User: The target is an MmoB/DmpM family protein from Mycobacteriaceae, possibly a single domain of it: MTEIEPRVRMVGIDLQDTDEARSIIDALEQDNPDAVIRRMPGMVKVQGPRKLVLLRSTVEELRGQEWDTQDLQLSLISLSGNVSSWDEDEIVLEWEH

The starting minibinder is: SLSKKEIYDIMKEMFEEKRSLLSEYNIRIFEEYLKLVEEEENPDAVAEIFYFFKKYYRFLFGQ

Co-folded model of the target and the binder:
Amino acid sequence: MTEIEPRVRMVGIDLQDTDEARSIIDALEQDNPDAVIRRMPGMVKVQGPRKLVLLRSTVEELRGQEWDTQDLQLSLISLSGNVSSWDEDEIVLEWEH
Amino acid sequence: SLSKKEIYDIMKEMFEEKRSLLSEYNIRIFEEYLKLVEEEENPDAVAEIFYFFKKYYRFLFGQ
């Protein structure tokens, strides 16, 4: 019997491939174990099923210094999904429909 | 749908049109996109590389 997996709604963050973005990408991987990373020249695509969470605390731990969640905008190429939270502690993308 | 050759030719034309405006860093990035398409045999993967190329191009040039 062929196994059929239901289609999963993905959310995504596309980031510039810069030194600043590296800790952000690593934090996304650490806090979203189901995330899939696709690397292309100049950019990195991070996708997760239904939800992605970017935690300030994890980014700061990996950077070794403070990081403002608003500074995600400096590396951000595009978002796919709905931003359900963007405060001082976290940025959350969720599938709305 | 576009063939691999057509996609490559479009990408090269877009790249060469803007080459004089690009930093050395971004010239290497566009050269890498062209190499990825050239080396890829799967048509769906070629189309995906082209999609990302256009996204990065639009990010740089606001188009």

Where does it sit?

Expert: The target's site spans strand residues D14, Q16, M40, M43, K45 and I77, loop residues P41, G42 and L76, and helical L74 and S75. The binder faces it with helices 2 and 3. All structures and binding effects here are computed, not measured.

User: What does Y25K+Y33W do to the binder?

Expert: This mutant is predicted to bind more tightly and becomes the incumbent. On helix 2, K25 gives up tyrosine's hydrogen bond to the target's D17 backbone. W33 retains the packing on target M40 and P41 and the hydrogen bond to P41's backbone, and its larger ring also reaches M43. Binder F59 gains target S75 and L76, while binder I49 leaves M40. Neither swap can be credited alone.

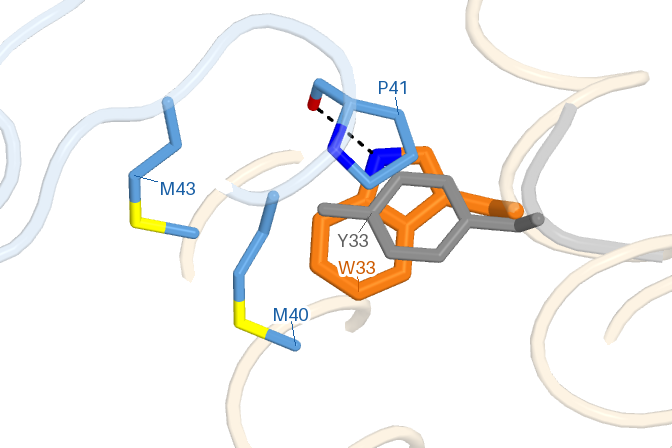
Y33W beside target M40, P41 and M43, with the old side chain gray, the new one orange and target residues blue. These views use one predicted model apiece and draw its polar contacts as dashes; the text counts only contacts that most of the models share.

User: And K55A, on helix 3?

Expert: Predicted affinity is higher, so A55 is carried forward. The incumbent's lysine rests against target S78, whereas alanine only grazes I77 and S78. Binder F59 also reaches target L74. Perhaps a small, helix-favoring residue lets this region settle closer.

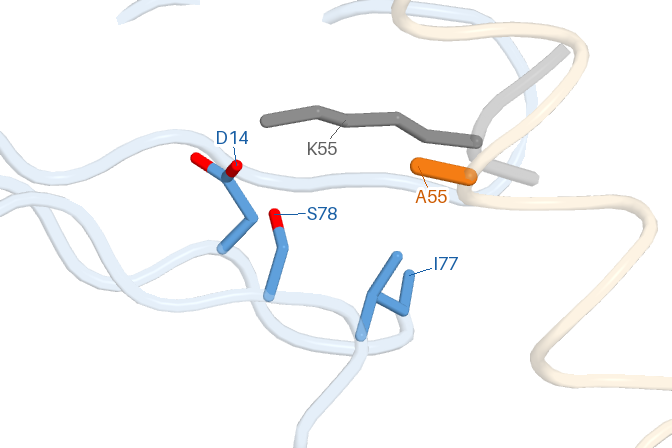
K55A with target D14, I77 and S78.

User: What about L36N?

Expert: It is expected to hurt greatly, and L36 stays. This helix 2 leucine lies against target P41, which asparagine hardly reaches, and binder F59 loses target L74. A polar amide is probably a poor partner for proline's nonpolar ring.

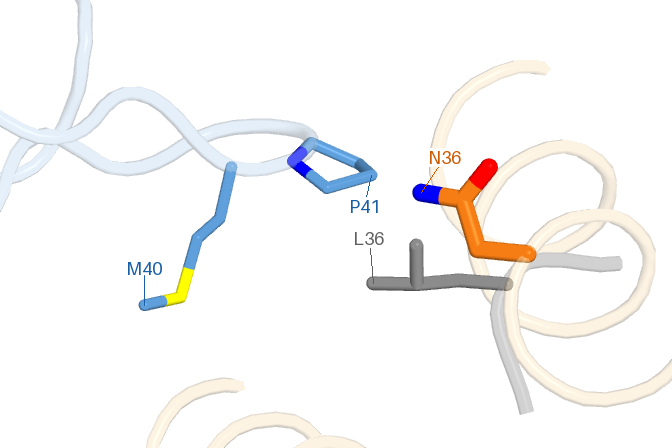
L36N near target M40 and P41.

User: How does E48D+F59L fare?

Expert: The mutant is predicted to bind much more weakly and is set aside. On helix 3, the shorter D48 loses glutamate's salt bridge to target R38. F59 spreads across target Q16 and L74 through I77, but leucine keeps only Q16 and I77. Binder Y56 also loses I77. Reduced packing is a plausible cause, though the swaps are not separated here.

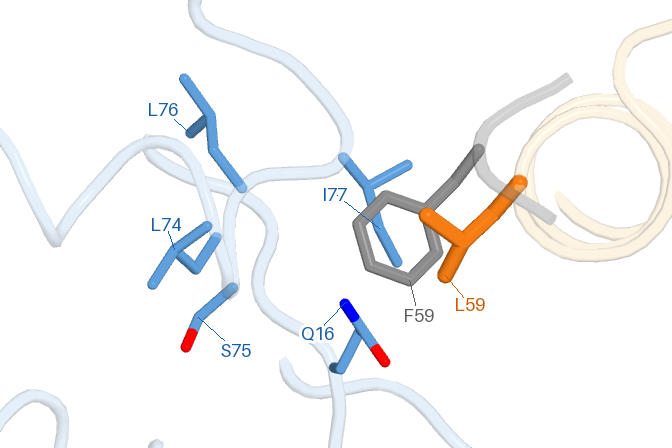
F59L with target Q16, L74, S75, L76 and I77.

User: What happens with E32N?

Expert: Predicted affinity is about the same, so the incumbent stands. Asparagine takes over glutamate's packing on target P41, suggesting that this helix 2 contact needs no charge. Binder L36 slips off P41 and F59 off target L74 without evident cost.

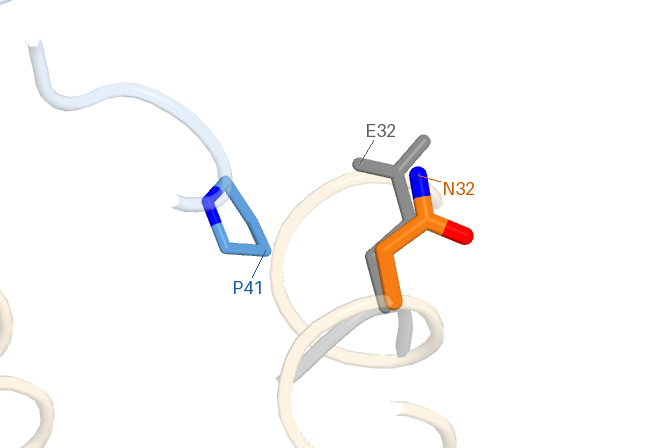
E32N beside target P41.

User: And F59W?

Expert: It is predicted to bind more weakly, so phenylalanine remains. Tryptophan keeps target Q16 and I77 and hydrogen-bonds to the L76 backbone, but no longer packs on L74, S75 or L76. The bulkier ring seems to fit this surface less well.

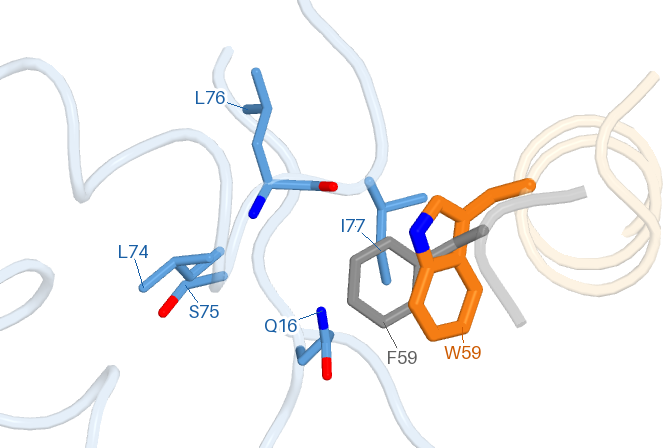
F59W with target Q16, L74, S75, L76 and I77.

User: What does K25R+W33Y give?

Expert: Predicted affinity is far lower, and neither swap is kept. R25 hydrogen-bonds to the target's D17 backbone, which lysine only brushes. Y33 preserves tryptophan's contacts with target M40 and P41. Binder E48 and I49 gain packing on target R38 and M40 respectively, but F59 loses L74, S75 and L76. The binder may be shifting away from that patch.

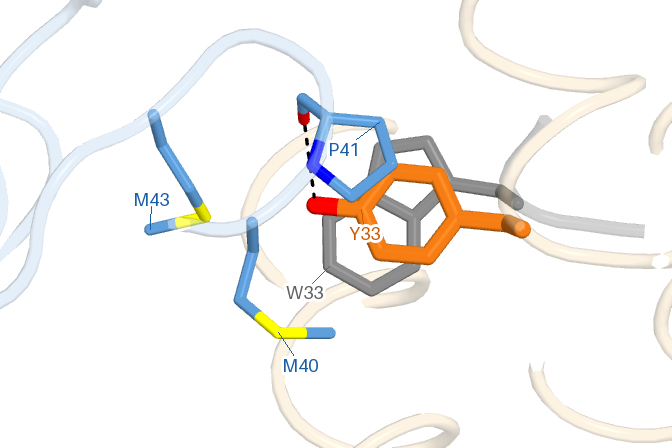
W33Y with target M40, P41 and M43.

User: How about L36F+L60F?

Expert: The pair is expected to hurt badly, leaving the incumbent in place. F36 adds target M40 to leucine's P41 contact. On helix 3, L60 skims target Q16, while F60 has no stable partner. Binder Y56 loses target I77, and F59 loses L74. Either ring's bulk might disturb the fit.

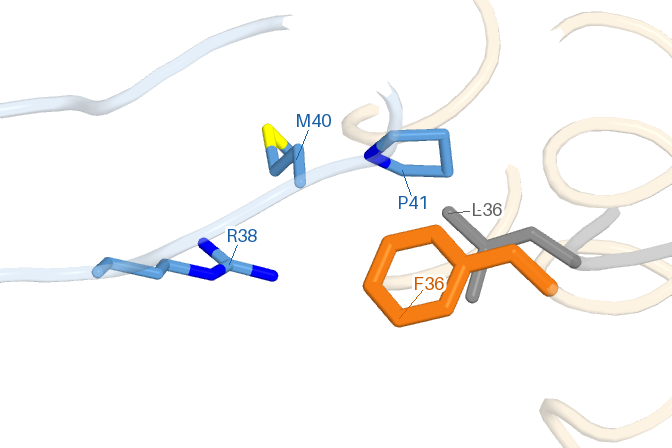
L36F near target R38, M40 and P41.

User: And L60K?

Expert: This mutant is predicted to bind far more weakly and is dropped. Both side chains only graze target Q16, so direct contacts explain little. Binder F52 loses target M40 and F59 loses L74, hinting that leucine supports the arrangement of its neighbors.

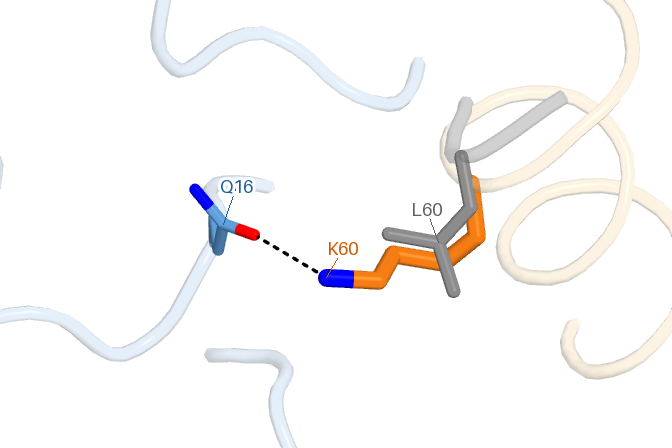
L60K near target Q16.

User: What comes of E32A+Y56D?

Expert: Predicted affinity is much lower, so the incumbent holds. E32 lies on target P41, and Y56, on helix 3, covers target G42, M43 and I77. The mutant has no reliably modelled placement, so its contacts are unknown. Putting a charge against that largely nonpolar surface could be costly, but E32A may contribute too.

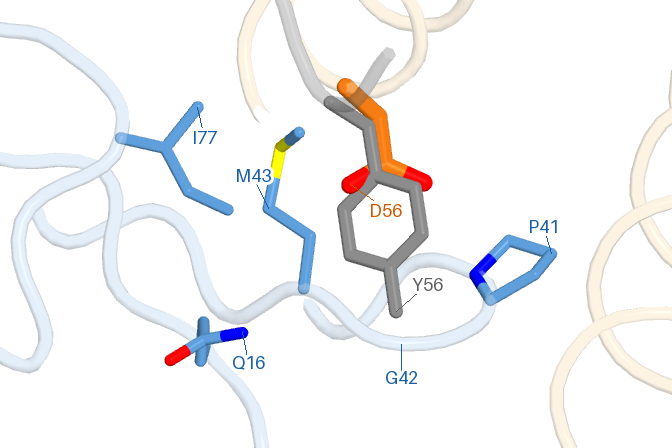
Y56D with target Q16, P41, G42, M43 and I77.

User: What about E48K?

Expert: Predicted binding is essentially unchanged, and E48 is retained. Lysine loses the salt bridge to target R38 and finds no lasting replacement. The bridge therefore looks dispensable, which points toward F59L in the earlier E48D+F59L mutant, although aspartate itself is not isolated.

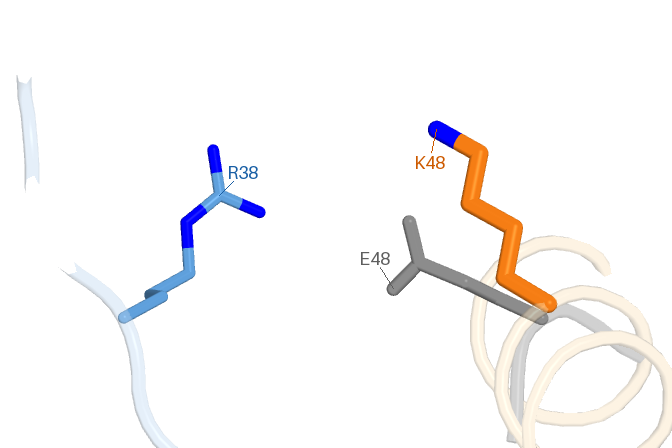
E48K near target R38.

User: How does Y51H+F52D do?

Expert: It is predicted to bind more tightly and takes over as incumbent. Both swaps are on helix 3, where neither Y51 nor H51 steadily touches the target. F52 packs on target M40, M43 and K45. Aspartate gives up M40, keeps the others and forms a salt bridge with K45, despite lying near the target's like-charged D14. Binder F59 loses target L74. The bridge is a likely benefit, but Y51H could also matter.

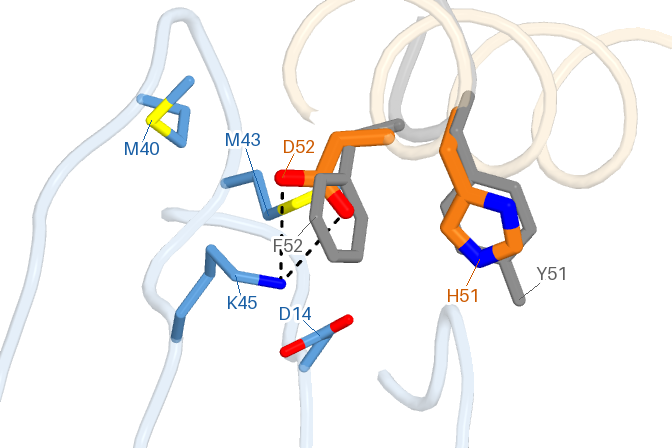
F52D and Y51H with target D14, M40, M43 and K45.

User: And W33Y by itself?

Expert: Predicted affinity hardly moves, so W33 stays. Tyrosine loses target M43 but keeps M40, P41 and the backbone hydrogen bond, while binder I49 and D52 pick up M40. Either ring serves here. That casts suspicion on K25R in the K25R+W33Y mutant, though the background differs.

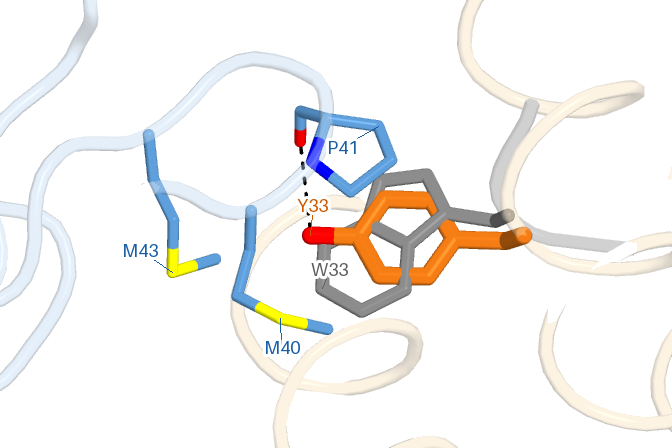
W33Y beside target M40, P41 and M43.

User: What does E32M do?

Expert: It is expected neither to help nor to hurt, and is not adopted. Methionine leans on target P41 just as glutamate and asparagine do, so polarity seems unimportant here.

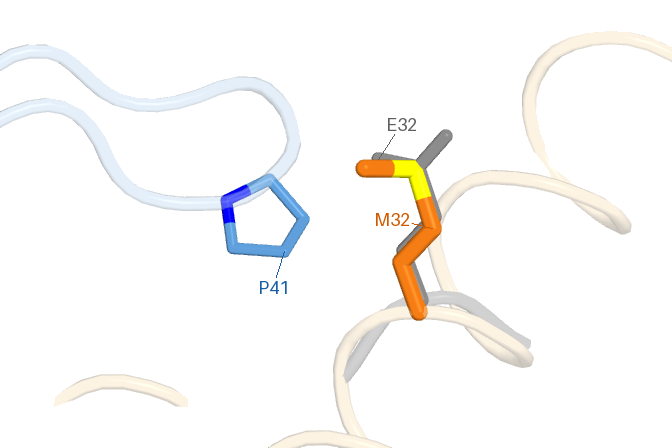
E32M beside target P41.

User: How about I29M+D52V?

Expert: The mutant is predicted to bind more weakly, and the incumbent remains. On helix 2, M29 keeps isoleucine's contacts with target P41 and G42. V52 escapes the like charge of target D14 but touches only M43, losing the salt bridge and packing with K45. Binder Y56 gains a hydrogen bond to the target's G42 backbone, F59 regains L74, and L36 leaves P41. Losing K45 may be the main cost, though I29M could share it.

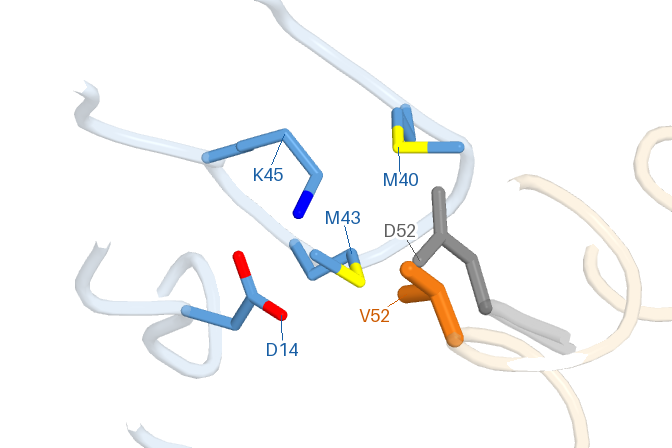
D52V with target D14, M40, M43 and K45.

User: And Y56T+F59Y?

Expert: Predicted affinity is lower, so both swaps are discarded. The small T56 loses target G42 and scarcely reaches M43 and I77. Y59 adds hydrogen bonds to target Q16 and the L74 backbone, and keeps packing on Q16, L76 and I77 but not S75. The new bonds apparently do not offset the lost packing, whichever swap matters more.

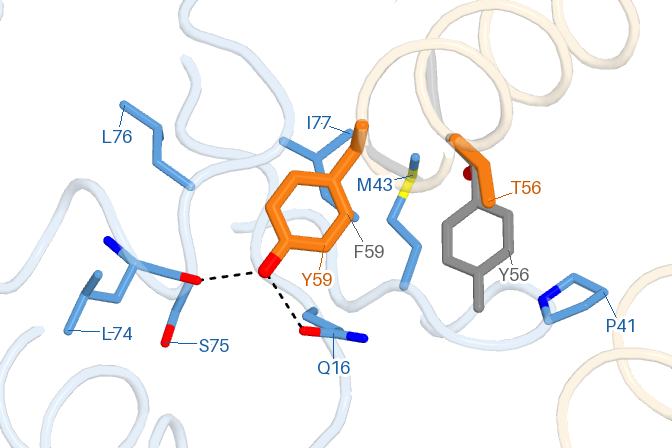
F59Y and Y56T with target Q16, P41, M43, L74, S75, L76 and I77.

User: Which design is best overall?

Expert: Y25K+Y33W+Y51H+F52D+K55A, which has a confidently modelled interface and is predicted to bind far more tightly than the start: SLSKKEIYDIMKEMFEEKRSLLSEKNIRIFEEWLKLVEEEENPDAVAEIFHDFKAYYRFLFGQ

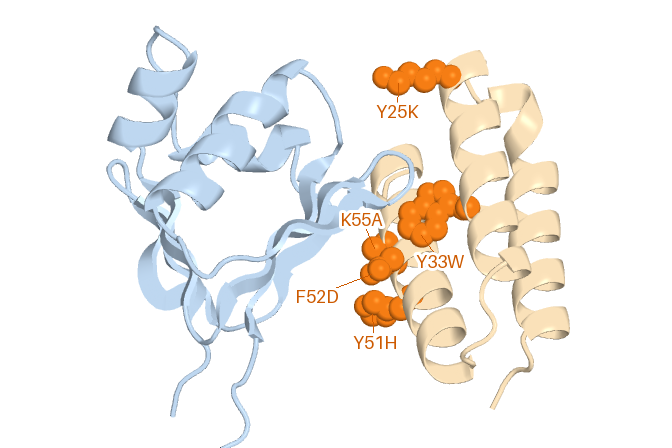
The final complex, with the target pale blue, the binder pale orange and side chains that differ from the start as orange spheres.

User: What does this target want from a binder?

Expert: The predictions favor close packing around the target's M40 to M43 stretch. Binder I29 and L36 supply aliphatic contacts, while tryptophan or tyrosine at 33 both packs and hydrogen-bonds to the P41 backbone. On helix 3, they favor Y56 over target G42, M43 and I77, and F59 across Q16 and S75 to I77. Alanine suits binder position 55 and leucine suits 60. Aspartate at 52, facing target K45, is favored with H51 alongside. Positions 32 and 48 tolerate some variety.

They disfavor asparagine at 36, lysine at 60 and tryptophan at 59. Mutants that shrink 56 or 59, enlarge 36 and 60, or carry R25 also fare worse, though only paired swaps show this. An added hydrogen bond is not expected to help when packing is lost with it.